A glutamate projects from one of the target's helices, placing a negative charge right beside a patch of phenylalanine and leucine side chains. The target is a bacterial addiction module antidote protein of the HigA family, and the binder is a 70-residue miniprotein. Every structure and outcome here is predicted by computer, and none has been tested experimentally.

Target sequence: MAKLLKNPHPGEILQEEFLEPLGLSQNALAQAIGVPANRINEIIRGRRGITADTDLRLARFFALSEGYWLRLQNVYDMMEARREVGKAIGKIKPFSASGSAADPPSAPAGRRLYA

Starting binder, the first lead: MLDRISVEVDDDEVTVYYAGEEIEVTVLAADDLFYFLRVRFTDEDGERWAAYLYVDEDGNIKQADFRELR

Folding the sequences together gives this model.
């Protein structure tokens, strides 16, 4: 069963796992990593994604591996996109290279994977 | 510390061990390939830690970041 149960916006993780337990305000974080406080506020509220620039600053400050926040952002973005455009995606016909590579021997369009 | 942590993934269930003992795990996020986990444990010196683990579907730890808890 490929059921995604919970993928919060990275801002929720930043607030609940880092700021709240450490007693850090959004303003203190923004000042410590050299970004505008509004950027942190928008991330926490889920209105702004985490970019590579912000990932590197947060990773350094919290002693996390580089890319930690980008990977969380990617998981969130993919889940949201599937919900929003799933029907439109289903209408897209997969590219067929039949003229260039002969008929693929067993490839009815790439499907599906339950697992 | 990392050499004392192991993760087992079985049919979407994640179990984490520290020094052979099962410890509580929180799944922060996941997709089809990876889990973002947080665990807490006490090391051999009595110090408390949080570990943020990035783990694949086979239980291999790809990244681990540690924060001392006071």
């Amino acid at each position: 069963m490929a059921k995604l149960l919970k993928n919060p916006h990275p801002g929720e993780i930043l607030q609940e796992e880092f700021l709240e337990p450490l007693g850090l305000s959004q303003n203190a974080l923004a000042q410590a990593i050299g970004v505008p406080a509004n950027r942190i506020n928008e991330i926490i509220r889920g209105r702004r994604g985490i970019t590579a620039d912000t990932d590197l600053r947060l990773a350094r400050f919290f002693a996390l591996s580089e890319g930690y926040w980008l990977r969380l952002q990617n998981v969130y973005d993919m889940m949201e996109a599937r919900r929003e455009v799933g029907k439109a995606i289903g209408k897209i016909k997969p590219f067929s290279a039949s003229g260039s590579a002969a008929d693929p021997p067993s490839a009815p369009a790439g499907r599906r994977l339950y697992a | 510390m990392l050499d004392r942590i192991s993760v087992e993934v079985d049919d979407d269930e994640v179990t984490v061990y520290y020094a052979g003992e099962e410890i509580e795990v929180t799944v922060l996020a996941a997709d089809d390939l990876f889990y973002f986990l947080r665990v807490r444990f006490t090391d051999e010196d009595g110090e408390r830690w949080a570990a943020y683990l990035y783990v694949d579907e086979d239980g291999n730890i790809k990244q681990a970041d540690f924060r001392e808890l006071r």

## Mutant 1

Problem: What happens with D31Q, in a binder loop?

Solution: The modelled interface deteriorates sharply. D31 rests against target V75, while the longer, neutral glutamine also reaches target M79. The binder shifts, and its Q63 trades a hydrogen bond to target R71 for one to S65. Extra reach does not guarantee a better fit.

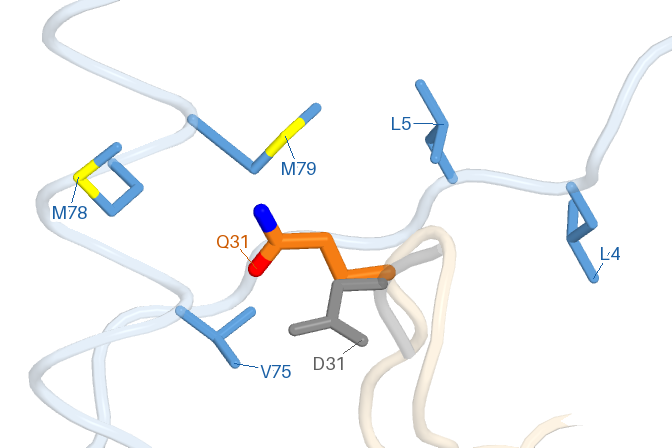
D31Q near target V75 and M79, with the old side chain gray, the new one orange and target residues blue. Each close-up shows one of several predicted models, with close polar atoms joined by dashes; the description keeps to bonds found in a majority of the models.

## Mutant 2

Problem: How does Y35M, on the binder's fourth strand, fare?

Solution: The modelled interface improves, making this the current lead. The tyrosine has no steady partner, whereas flexible, nonpolar methionine settles against target M1. Binder D12, V27 and A30 also gain contacts with target K3, K6 and L4, suggesting a better seat for the target's N-terminus.

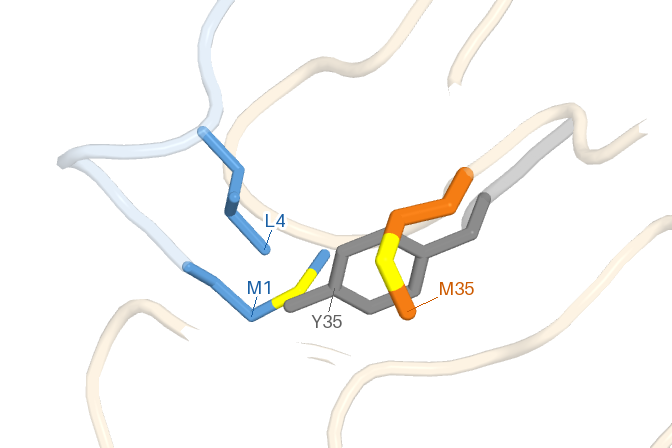
Y35M beside target M1 and L4.

## Mutant 3

Problem: What does D31N do to the current lead?

Solution: It makes the modelled interface deteriorate. Asparagine is about the size of aspartate and still touches target V75. The lost charge may matter, though the contacts do not show why.

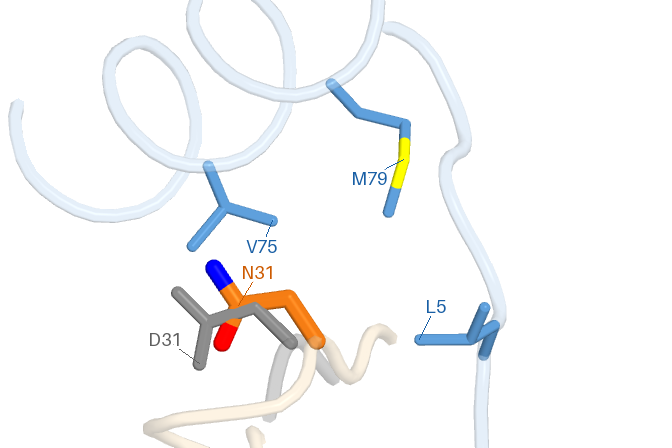
D31N with target L5, V75 and M79.

## Mutant 4

Problem: What follows from Y52F, on the fifth strand?

Solution: The modelled interface deteriorates. Removing the hydroxyl removes a hydrogen bond to target E17, a plausible cost. The ring stays against target E17 and F18 but exchanges L64 for Y68 as the binder shifts.

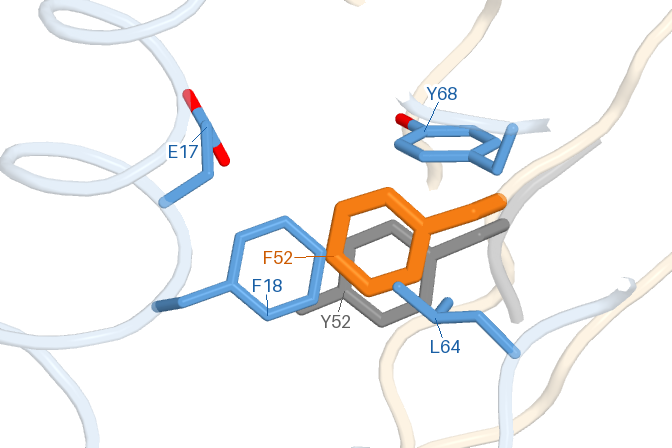
Y52F among target E17, F18, L64 and Y68.

## Mutant 5

Problem: How do V27Q, on the third strand, and F34M, in a loop, fare together?

Solution: With this pair, the modelled interface deteriorates. Position 27 loses its backbone hydrogen bond to target K6, and position 34 its faint touch on target M1. Binder A30 also lets go of target L4 and K6, though it gains a bond to N7. Neither substitution can be blamed alone.

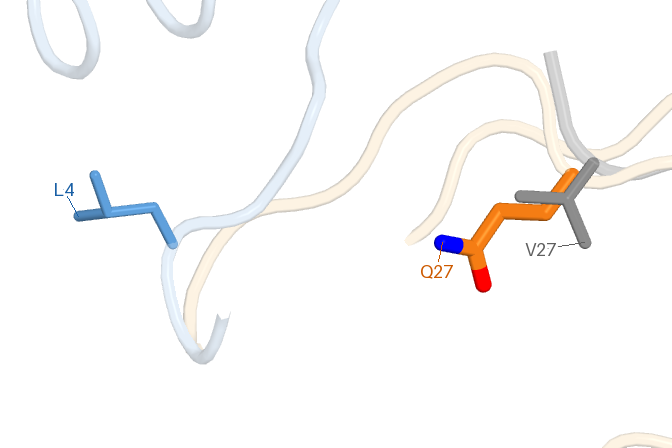
V27Q near target L4.

## Mutant 6

Problem: What comes of D31N and L33E, in a loop, with Q63E on the sixth strand?

Solution: The modelled interface deteriorates. N31 keeps target V75, E33 gives up a glancing contact with target M1, and position 63 moves from target S65 to R71. D31N is harmful alone, so it may account for the loss.

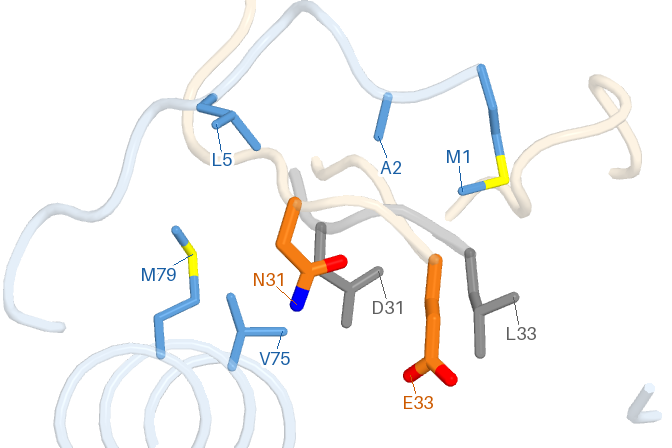
D31N and L33E near target M1, A2, V75 and M79.

## Mutant 7

Problem: What is the effect of Y54D, on the fifth strand?

Solution: A steep deterioration of the modelled interface follows. Tyrosine lies against target R71; aspartate forms a salt bridge with it instead, and several contacts near the target's N-terminus disappear. Covering the arginine with a large side chain seems to matter more here than pairing its charge.

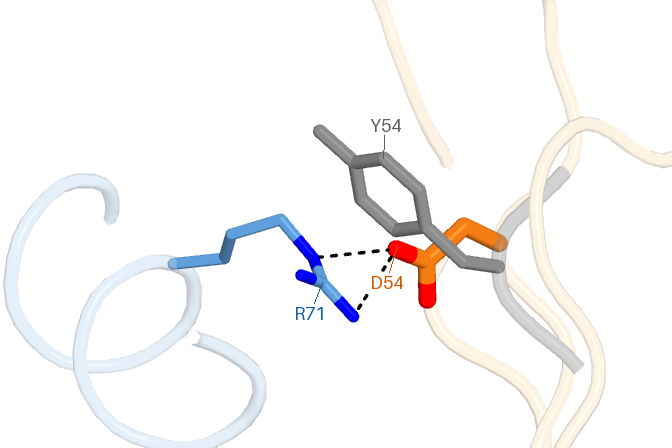
Y54D beside target R71.

## Mutant 8

Problem: What happens when D31N and Y52F are combined?

Solution: The modelled interface deteriorates severely. The binder cannot be placed reliably, so no new contacts can be read. Each substitution is unfavorable alone, and their costs may compound.

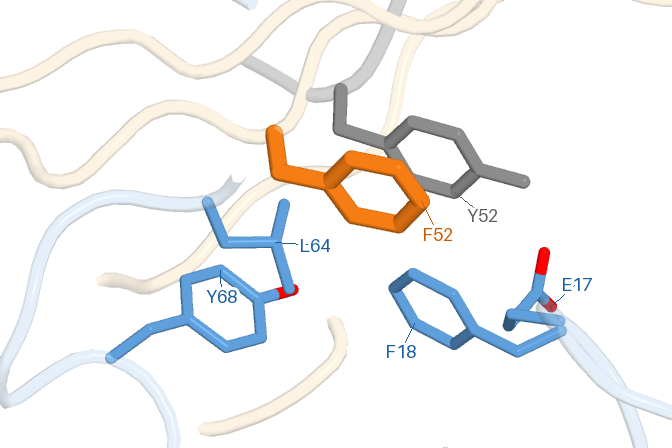
Y52F with target E17, F18, L64 and Y68.

## Mutant 9

Problem: How do L33E and Y52F fare with R67V, on the sixth strand?

Solution: This time the modelled interface improves, and all three enter the current lead. E33 has no steady partner, and F52 again trades the hydrogen bond to target E17 for packing that includes Y68. Where R67 only grazes the target, valine sits against its L22, a good nonpolar match. Binder R40 gains a salt bridge to target E17, perhaps replacing the lost bond. Y52F evidently depends on its company, although no single substitution can claim the gain.

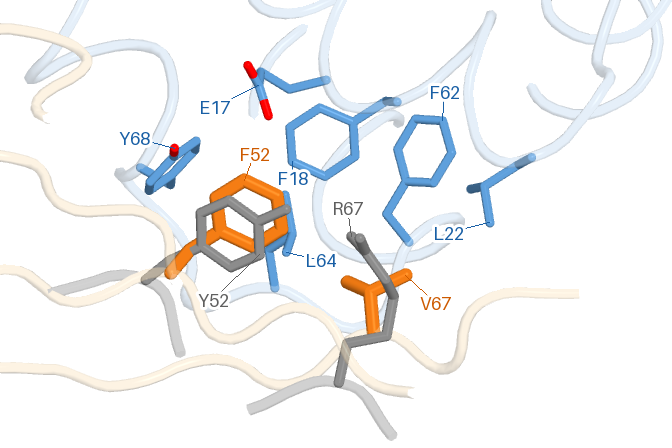
Y52F and R67V among target E17, F18, L22, L64 and Y68.

## Mutant 10

Problem: What about D12E, in a loop, with L28I and A30T on the third strand?

Solution: The modelled interface deteriorates. Position 12 has no steady contact either way. L28 touches target I13 and E17, but isoleucine keeps only I13. T30 retains the backbone hydrogen bond to target N7 and adds L5. Branching close to the backbone may fit poorly here, but the substitutions are not tested separately.

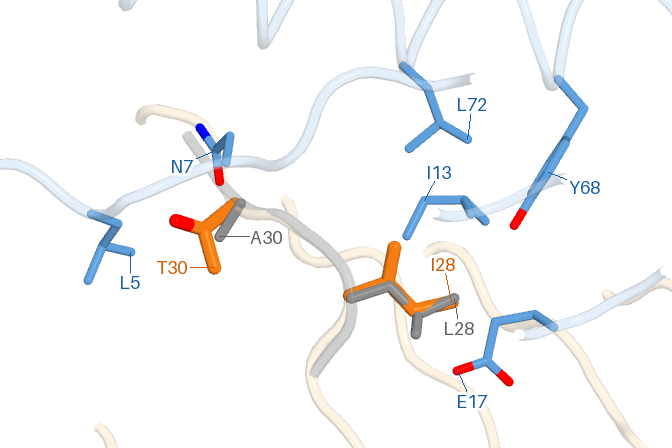
L28I and A30T near target L5, N7, I13 and E17.

## Mutant 11

Problem: What results from the loop substitution E57Y together with Q63E?

Solution: The modelled interface improves, and both are carried into the current lead. E57 has no steady partner, while tyrosine lies against target R111. E63 keeps the hydrogen bond to target S65 and turns the one to R71 into a salt bridge. An aromatic ring and a carboxylate both suit arginine, so either or both may contribute.

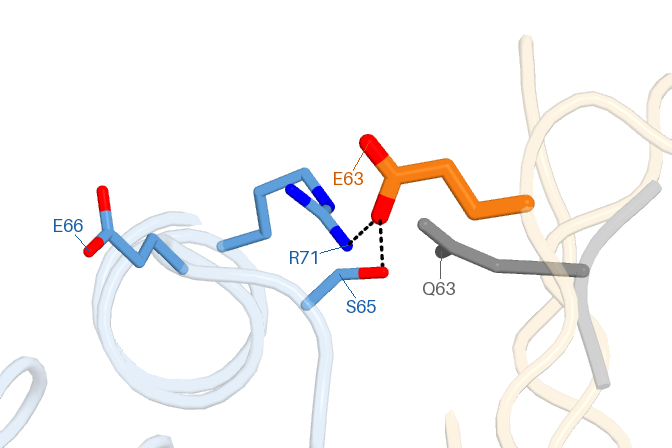
Q63E with target S65, E66 and R71.

## Mutant 12

Problem: How does the current lead respond to D31I?

Solution: Its modelled interface deteriorates sharply. Isoleucine touches target V75 just as aspartate does, so the contacts offer no explanation. All three replacements at this position remove a negative charge, which might support the binder's loop.

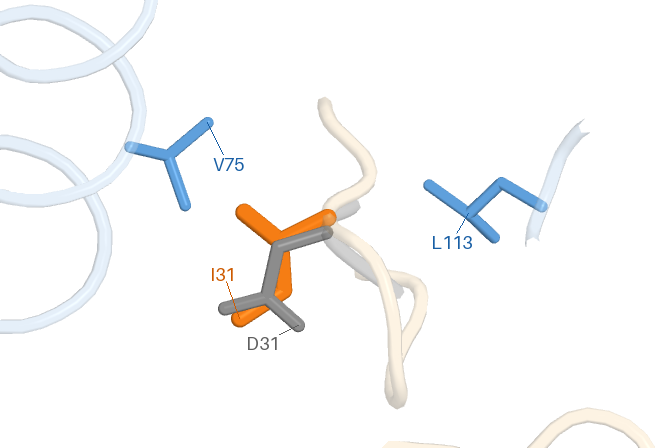
D31I near target V75 and L113.

## Mutant 13

Problem: What happens with V27I, F36I and D65N, on the third, fourth and sixth strands?

Solution: The modelled interface deteriorates greatly. I27 loses target A2. F36 spans target Y68, R71 and L72, whereas isoleucine reaches only L72. N65 keeps its hydrogen bonds to target S65 but no longer packs against it, and binder D31 leaves target V75. Losing the broad ring is a plausible cause, though not an isolated one.

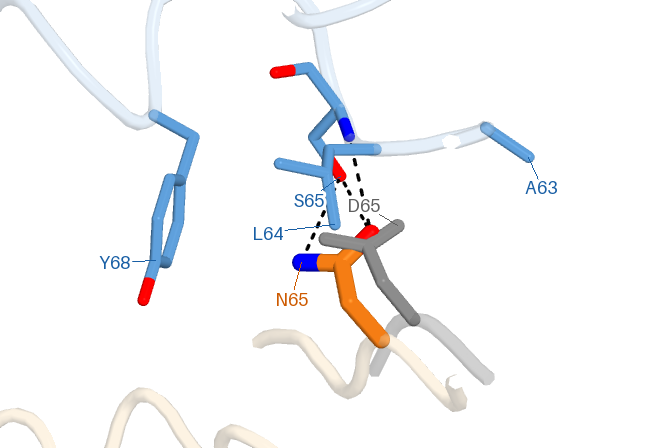
D65N beside target A63, L64, S65 and Y68.

## Mutant 14

Problem: How does D31N fare alongside D65A?

Solution: The modelled interface deteriorates drastically, leaving no trustworthy binding arrangement. Alanine's side chain cannot make the hydrogen bonds that D65 forms with the backbone and side chain of target S65. D31N, unfavorable earlier, may share the responsibility.

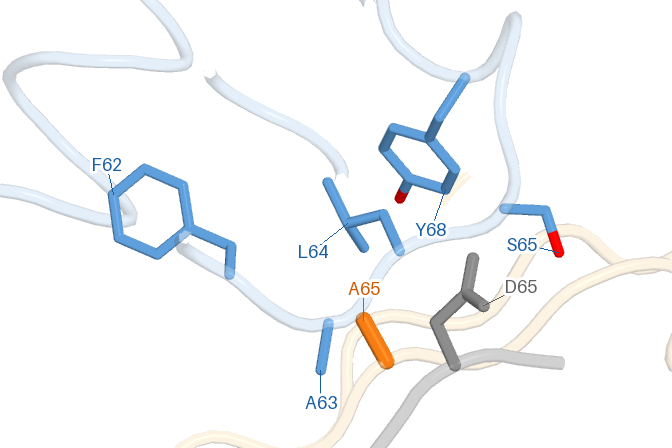
D65A near target L64, S65 and Y68.

## Mutant 15

Problem: What do E24D, in a loop, and the strand substitutions Y54R and E68Q produce?

Solution: The modelled interface holds about level, and the current lead stays. Position 24 still has no steady contact, and position 68 still just brushes target L22. R54 lies against target R71 despite their like charges. Arginine's long, flat-tipped side chain may supply cover as tyrosine does and aspartate cannot.

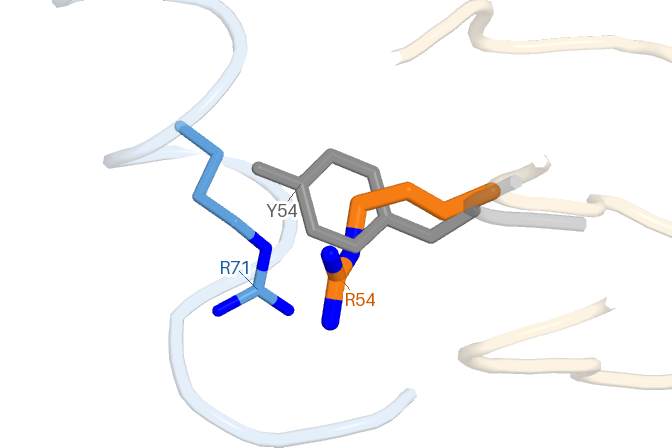
Y54R beside target R71.

## Mutant 16

Problem: What is the outcome of V27F, M35A and D65E?

Solution: The modelled interface deteriorates heavily, and the binder's placement becomes uncertain. Phenylalanine adds bulk where V27 meets target A2, and glutamate may be too long for the hydrogen bonds to target S65. M35 has no steady contact in the current lead, so its role is unclear. The effects cannot be separated.

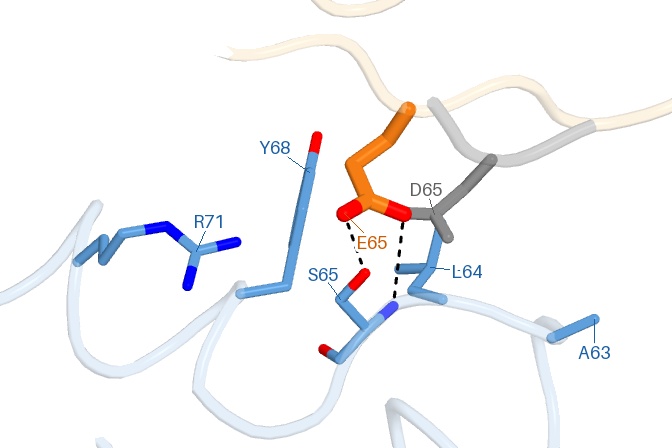
D65E near target L64, S65, Y68 and R71.

## What the target wants

The best design is mutant 11, carrying L33E, Y35M, Y52F, E57Y, Q63E and R67V. Its modelled interface is confidently predicted and greatly improved over the start.

Final sequence: MLDRISVEVDDDEVTVYYAGEEIEVTVLAADDEFMFLRVRFTDEDGERWAAFLYVDYDGNIKEADFVELR

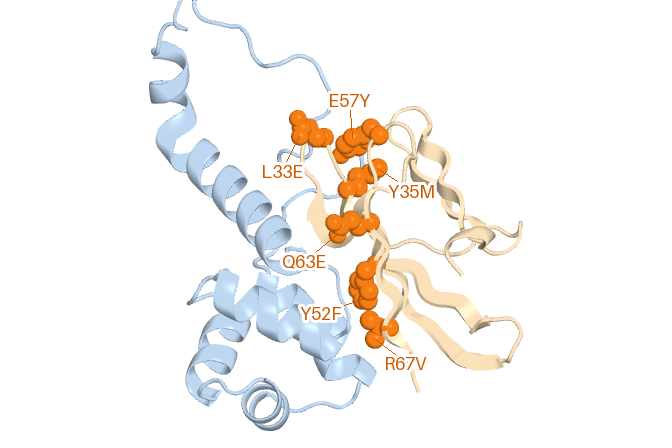
The final complex, with the target pale blue, the binder pale orange and side chains that differ from the start as orange spheres.

The predictions favor a sheet with nonpolar side chains against the target's helices: binder L28 on target I13, F36 across Y68, R71 and L72, F52 on F18 and Y68, and V67 on L22. Charged partners complete the fit. Binder R38 and R40 pair with target E17, while binder E63 pairs with target R71 and a large side chain at binder position 54 covers it. Binder D12 and Y57 meet target R111.

The predictions also favor keeping aspartate at binder position 31, against target V75, and at 65, bonded to target S65, although the latter is only ever changed in combination. They weigh against neutral replacements for D31, aspartate at 54, and removing the hydroxyl at 52 without accompanying substitutions.